# Changing a minibinder against an iron-only hydrogenase system regulator

Our target is the iron-only hydrogenase system regulator from Thermotogae.

Target sequence: MENFYSINIVVGKRSESYDKVNEILHNFSKYIKLRVGYPIEEEDSAVIFILFKGNNDILGSFTGKLGQIKYVKVKSMLIKKEG

Starting binder: DEIEIEVDPDLSPEIREVLRKYARKFGREIVEALKKILAAEDDEDEKEKLMAEFQQIMNKFAQMLAEILEEAEKEESQ

Every structure and binding outcome here is computed, not measured.

## E2G, L38I, M58I and L69V

We compare each design with the best so far, the reference, beginning with the starting binder. Its E2 grazes the target's G37 and P39, while L38 rests on the target's I40 and E43, M58 on N8 and F49, and L69 on F4 and L51.

Compared with the reference, this design shows a predicted gain in affinity, so we keep all four changes. V69 adds the target's K33 to its contacts, I38 keeps E43, and I58 keeps F49. The binder's E6 and E73 gain salt bridges to the target's R35 and K33. Compact, branched side chains may let the surfaces settle together, though we can't credit any one change.

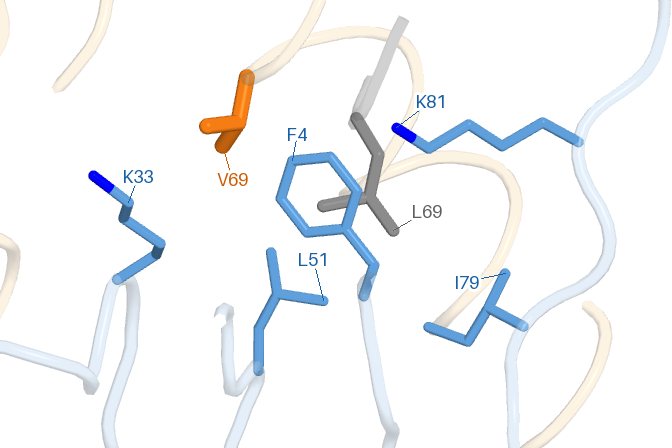
L69V beside the target's F4, K33 and L51, with the old side chain gray, the new one orange and target residues blue. Here and below, any dashes link polar atoms that lie close in one sampled model; some don't hold up in repeat predictions, and the text doesn't count them.

## L19I

L19, in the binder's first helix, only brushes the target's K33.

A quick look at L19I: it is predicted to hurt binding, so we keep leucine. Isoleucine does reach the target's L34, so the contacts don't explain the loss. Perhaps branching near the backbone suits this helix less well.

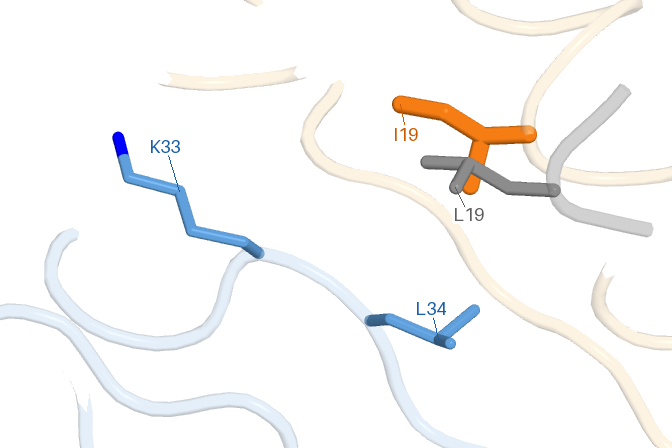
L19I with the target's K33 and L34.

## D1S, A23V, A62I and E70M

The binder's D1 skims the target's E41. A23 sits against the target's V36, with a backbone hydrogen bond to Y38. In the second helix, A62 meets the target's F49 and I79, and E70 meets F4.

These changes make predicted binding much weaker, and we drop them. V23, I62 and M70 all find new partners, but the binder's F61 and L65 lose the target's F49. I suspect that enlarging two interface alanines pushes their neighbors out of place.

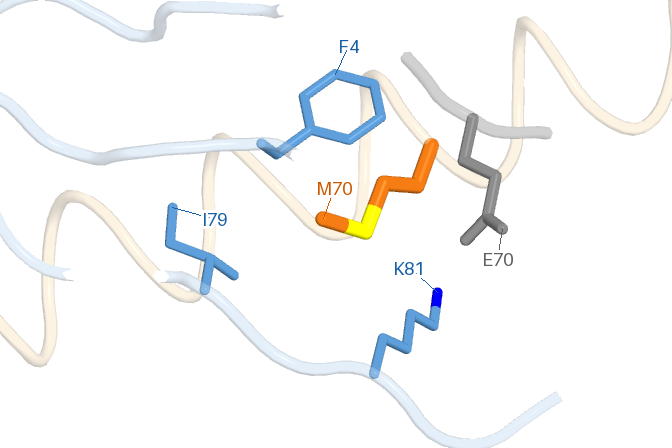
E70M with the target's F4, I79 and K81.

## K35I, A62V, Q63S and V69T

Here the binder's K35 forms a salt bridge with the target's E42. A62 touches the target's F49 and I79, Q63 touches I79, and V69 lies against F4, K33 and L51.

Against the reference, we see a large predicted loss of affinity. I35 cannot make the salt bridge, S63 hardly reaches the target, and T69 keeps only the target's F4. V62 adds the target's S6, while the binder's A23 and I30 lose Y38. Crowding at position 62 is again a suspect, among several.

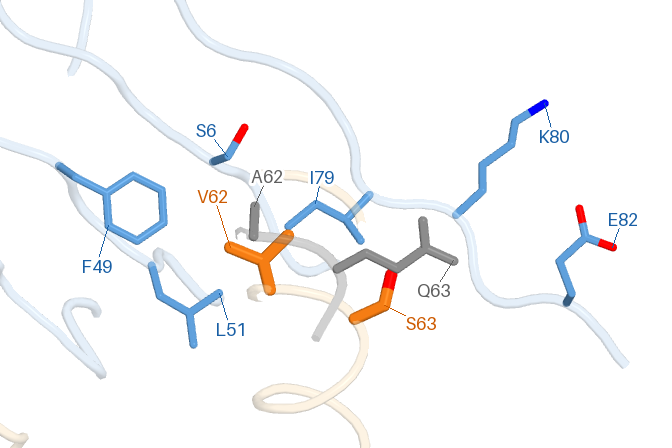
A62V and Q63S near the target's S6, F49 and I79.

## E73H

Late in the second helix, the binder's E73 forms salt bridges with two target lysines, K33 and K53.

On its own, E73H looks harmful to predicted binding, so glutamate stays. Histidine just grazes the target's K53, and the binder's V69 loses the target's L51. This pair of lysines probably needs a negative charge opposite it.

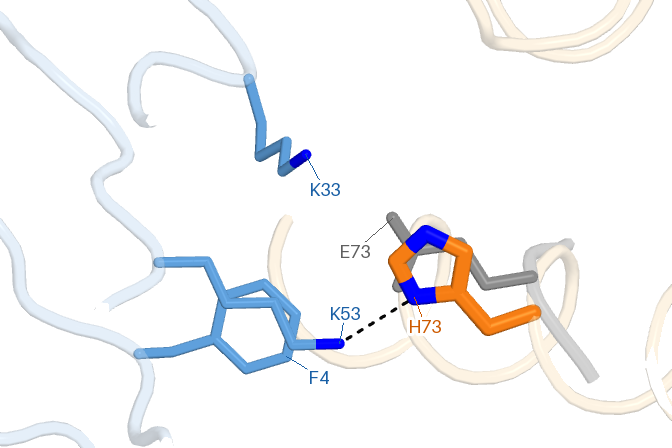
E73H with the target's F4, K33 and K53.

## D1L, I5T, A23Q and L34I

The binder's D1 lies loosely by the target's E41, and I5 by the target's strand from L34 to V36. A23 contacts the target's V36 and Y38, and the binder's L34 covers I40 and V47.

The set makes modelled binding far weaker. L1 reaches the target's R14, and Q23 and I34 keep their predecessors' partners, but the binder's K35 loses its salt bridge and V69 loses the target's L51. Glutamine may be too large at 23, or threonine too polar at 5; we can't separate them.

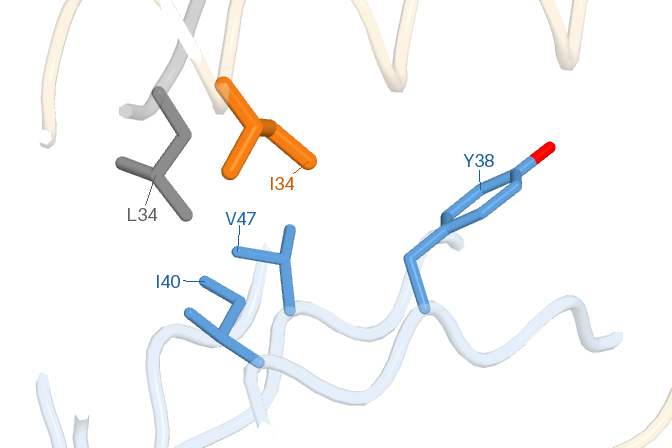
The binder's L34I with the target's Y38, I40 and V47.

## I3V, D8Y, K35R and F61L

Now look at the binder's D8, which holds the target's K33 by both a backbone hydrogen bond and a salt bridge. I3 touches the target's Y38, K35 pairs with E42, and F61 rests on F49.

Relative to the reference, predicted affinity falls sharply. Y8 gives up the target's K33 for S29 and I32, and the binder's R35 makes no salt bridge. V3 and L61 keep their partners. Losing the backbone bond at the end of the binder's strand is a plausible cause.

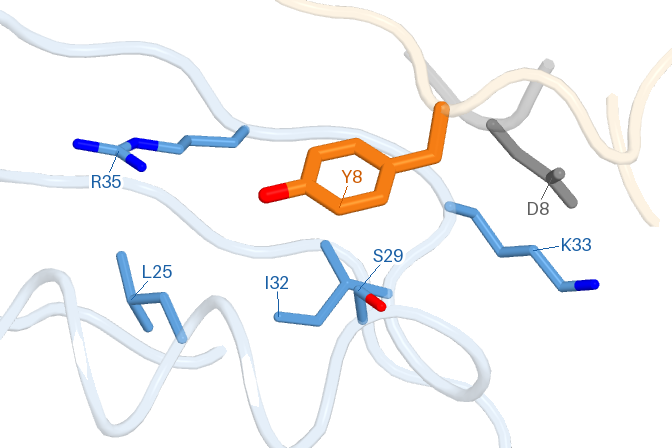
D8Y among the target's S29, I32 and K33.

## V31Q and L34T

Both positions are in the binder's first helix, where V31 leans on the target's Y38 and L34 on its I40 and V47.

First impression of this pair: it is predicted to help binding, and it becomes our reference. Q31 stays against the target's Y38, while T34 hydrogen-bonds to that tyrosine and still touches I40. The binder's A23 shifts from the target's V36 and Y38 to L34, and F26 gains F49. Polar side chains may suit the tyrosine's surroundings, or the benefit may lie in the repacking.

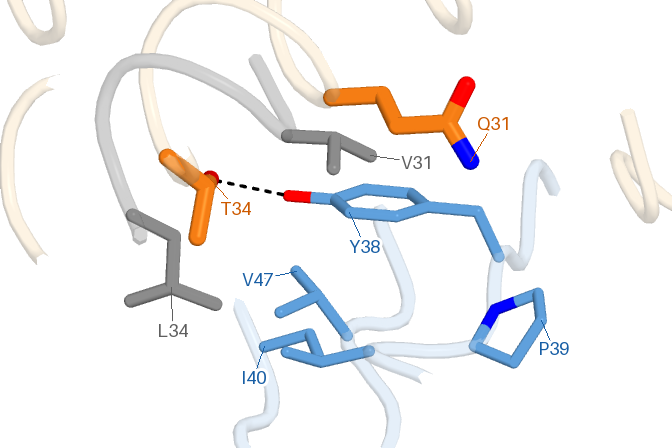
The binder's L34T and V31Q with the target's Y38, I40 and V47.

## E6Y and V7Y

On the binder's strand, E6 lies against the target's R35 and bonds to its backbone. V7 only brushes the target's K33 and L34.

Two tyrosines here make predicted binding much weaker. The backbone bond survives and Y7 reaches the target's L34, but the binder's A23, F26 and T34 lose the contacts they have just gained. The rings probably disturb how the first helix sits.

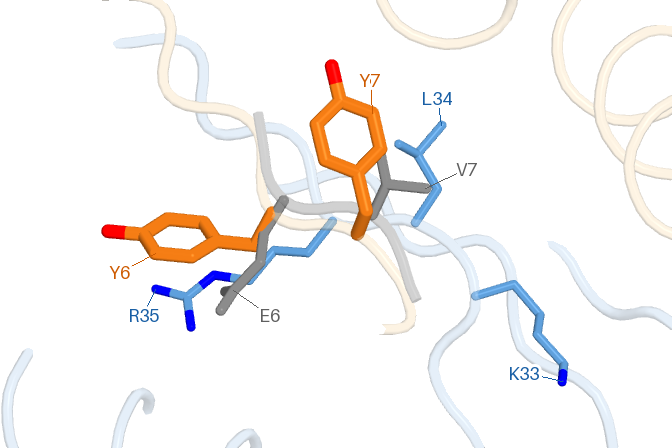
E6Y and V7Y beside the target's K33, L34 and R35.

## I30A

Back in the first helix, the binder's I30 presses against the target's Y38.

Compared with the reference, the binder carrying I30A gains predicted affinity, and we carry it forward. A30 still touches the target's Y38 and now hydrogen-bonds to it through the binder's backbone. The binder's F26 gains the target's V36, and Q63 trades I79 for a hydrogen bond to the backbone of K80. Removing bulk likely lets the helix sit closer.

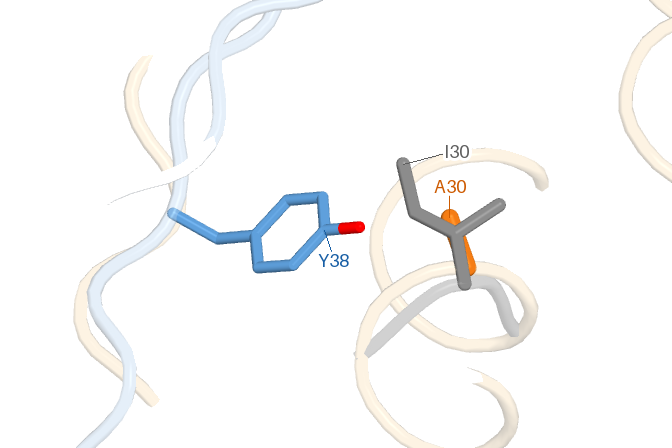
I30A with the target's Y38.

## D1W, E4R, D8W and I38N

The binder's E4 and D8 make backbone bonds to the target's G37 and K33, with D8 adding its salt bridge. D1 skims the target's P39, and I38 touches I40.

The short verdict: these changes are predicted to hurt binding badly. R4 keeps its backbone bond, W1 reaches the target's R14 and P39, and N38 moves to E42. W8 spreads over the target's S29, I32 and K33, but loses both the backbone bond and the salt bridge to K33. As with tyrosine, a large ring here may unfasten the strand's end.

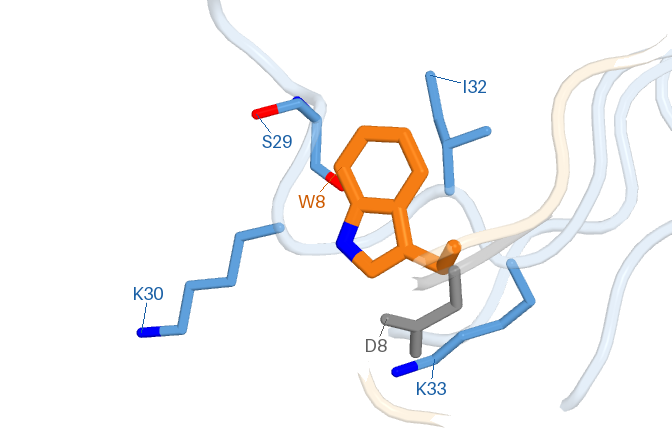
D8W among the target's S29, K30, I32 and K33.

## I3T, Y22D, Q55E and E70D

The binder's I3 and Q55 touch the target only lightly, and Y22 has no lasting contact. E70 lies against the target's F4 and forms a salt bridge with K81.

Together, the changes make predicted binding weaker. Yet D70 keeps the salt bridge, and E55 adds one to the target's K75. The contacts don't account for this; polar replacements at 3 and 22 might unsettle the binder's own fold.

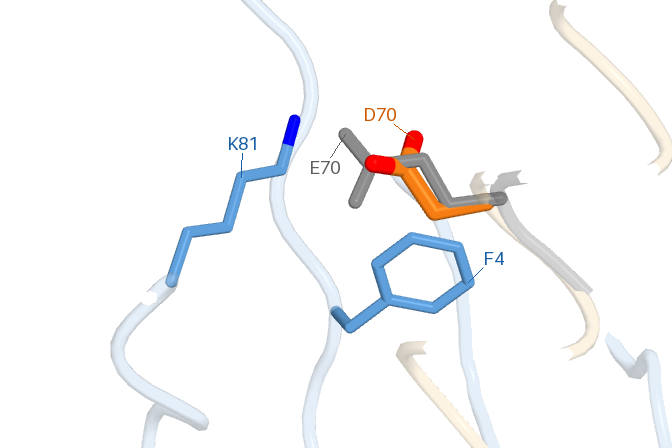
E70D with the target's F4 and K81.

## I38E, I58E, Q63R and E67S

The binder's I38 touches the target's I40, I58 sits loosely near N8 and F49, and Q63 bonds to the backbone of K80. E67 has no regular partner.

Against the reference, predicted affinity is essentially unchanged, so the reference stands. E58 hydrogen-bonds to the target's N8 and touches F49, and R63 moves to I79. E38 loosens, and the binder's T34 loses its bond to the target's Y38. Gains and losses may cancel.

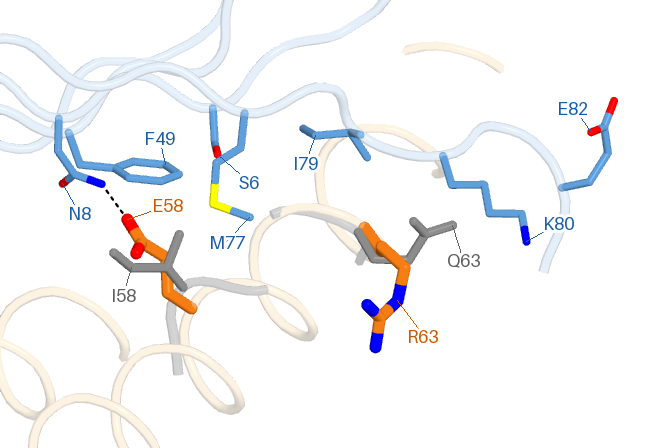
I58E and Q63R with the target's N8, F49, I79 and K80.

## F54S

F54, in the binder's second helix, only grazes the target's N8 and Y38.

A quick read of F54S: it looks neutral for predicted binding, and we don't adopt it. Serine makes no lasting target contact, so the ring apparently contributes little. The binder's T34 again loses its hydrogen bond, which suggests that bond is replaceable.

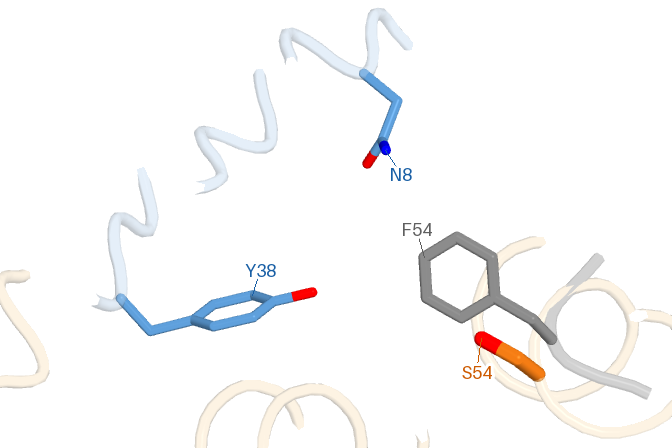
F54S with the target's N8 and Y38.

## E4K, D8S, Q31E and V69T

The binder's E4 and D8 bond to the target's backbone at G37 and K33. Q31 touches the target's Y38, and V69 touches F4 and K33.

These changes make no real difference to predicted binding, and the reference stays. All four positions keep their partners. Notice that S8 gives up the salt bridge but keeps the backbone bond, which therefore seems the more important. T69 is also tolerated, so it is unlikely to explain the earlier large loss alone.

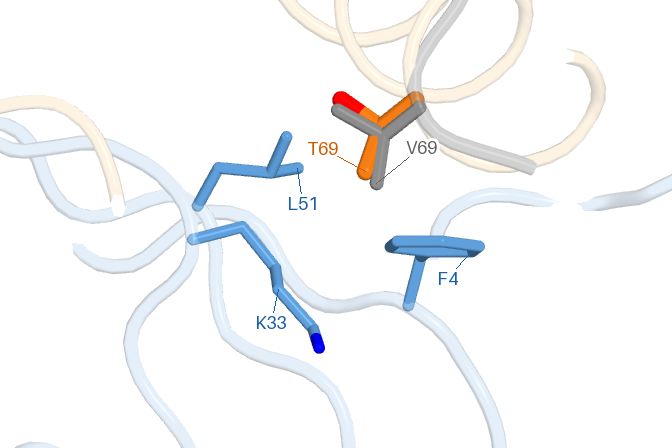
V69T with the target's F4, K33 and L51.

## D1N, A66R, V69A and E70M

The binder's A66, V69 and E70 surround the target's F4, and also touch I79, K33 and K81, respectively. D1 skims the target's P39.

Relative to the reference, this design loses predicted affinity. R66 adds contacts with the target's K80 and K81, but A69 loses K33, and M70 loses K81 and nearly leaves F4. Adding a positive charge and removing a negative one beside lysines probably hurts, as may the thinner packing.

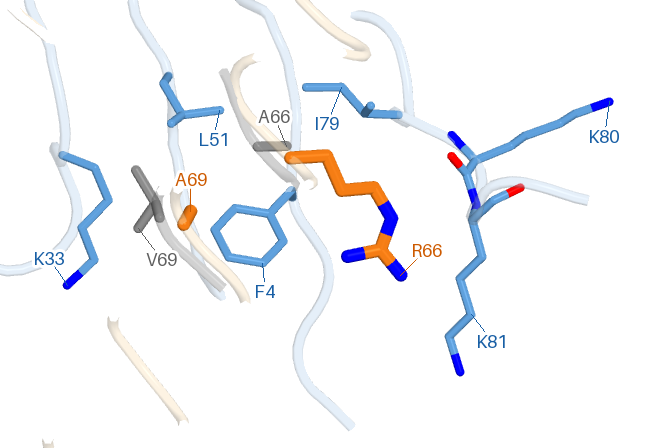
A66R and V69A with the target's F4, K33, I79 and K81.

## E6D, K35R, E41R and L65M

The binder's E6 lies along the target's R35, backbone to backbone, and L65 touches the target's L34. Neither K35 nor E41 of the binder now has a lasting contact.

In brief, this set is predicted to help binding, and it becomes the reference. D6 keeps the backbone bond, M65 keeps the target's L34, and R41 stays free. The binder's R35 forms a salt bridge with the target's E42, while Q31 bonds to the target's P39 backbone, I58 gains F49 and F61 gains L34. Charge pairing and closer packing may both contribute, although K35R made no bridge in its earlier setting.

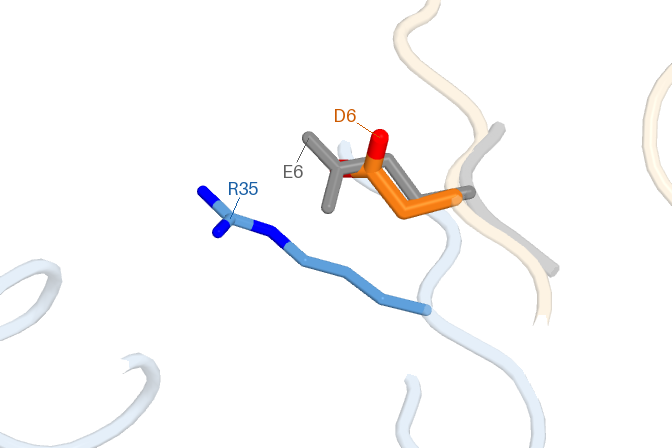
E6D with the target's R35.

## I5V, F61L, Q63R and E70D

The binder's F61 now spans the target's L34, V36 and F49. I5 brushes the target's strand, Q63 bonds to the backbone of K80, and E70 meets F4 and K81.

The changes make modelled binding weaker. R63 and D70 preserve those contacts, but L61 has no lasting partner, and the binder's A23, T34 and I58 lose contacts too. Leucine may fill the space less well than a ring, though E70D has also appeared in a weaker prediction before.

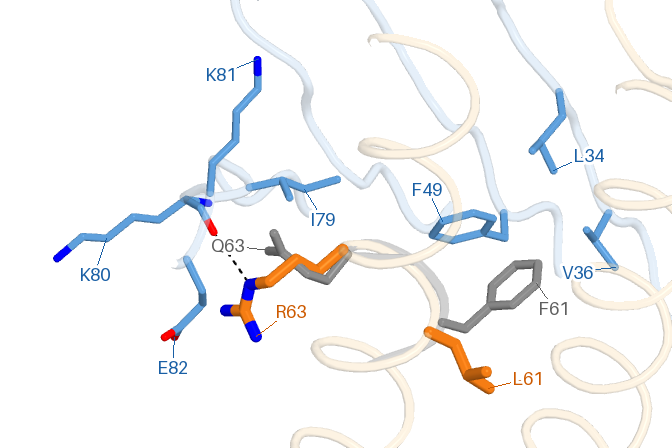
Q63R and F61L with the target's L34, V36, F49 and K80.

## I38K, F61Y, M65V and E70Y

The binder's I38 touches the target's E43, F61 covers the target's L34, V36 and F49, and M65 meets L34. E70 touches the target's F4 and pairs with K81.

Compared with the reference, predicted affinity hardly moves, so we don't adopt these changes. K38 forms a salt bridge with the target's E43 and bonds to the E41 backbone, V65 adds L51, and Y70 lies against F4 and K81. These gains may offset two lost salt bridges, from the binder's positions 35 and 70. Y61 has no lasting contact, so the phenylalanine's contacts are apparently not indispensable.

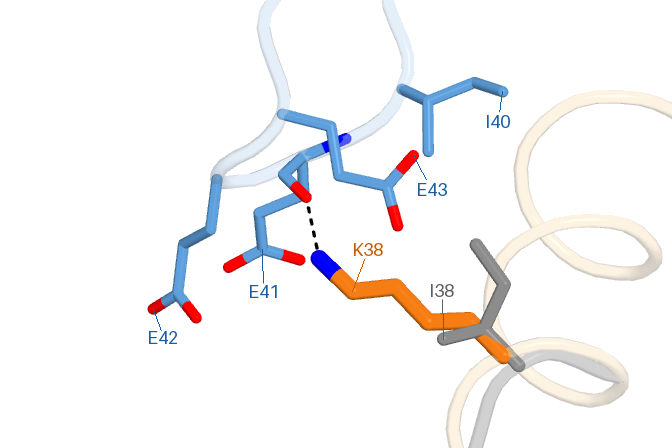
I38K with the target's I40, E41, E42 and E43.

## What this target wants

The best design is the reference completed by E6D, K35R, E41R and L65M. It has a confidently modelled interface and is predicted to bind far better than the starting binder.

Final binder: DGIEIDVDPDLSPEIREVLRKYARKFGREAQEATRKIIAARDDEDEKEKLMAEFQQIINKFAQMMAEIVEEAEKEESQ

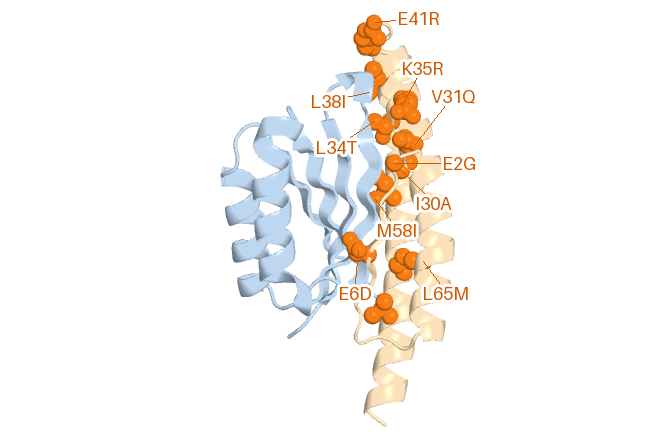
The final complex, with the target pale blue, the binder pale orange and side chains that differ from the start as orange spheres.

So what do the predictions favor? First, a strand whose positions 4, 6 and 8 pair with the target's backbone at G37, R35 and K33. Side chains there can vary, but every design with a large ring at positions 6 to 8 fares much worse.

Second, they favor a close fit against the target's sheet. Alanine at binder position 30 improves the prediction on its own, with Q31 and T34 joining it around the target's Y38. The binder's F26, I58, F61 and M65 cover the hydrophobic patch of the target's L34, V36 and F49, while A66 and V69 meet F4. Alanines at 23 and 62 look worth keeping: enlarging either accompanies large losses, though always alongside other changes.

Finally, they favor matched charges at the edges. The clearest case is the binder's E73 facing the target's K33 and K53, supported by E70 near the target's K81 and a positive residue near its E42 or E43. Avoid removing that glutamate at 73 or swapping leucine for isoleucine at 19, and be wary of adding bulk merely to make more contacts.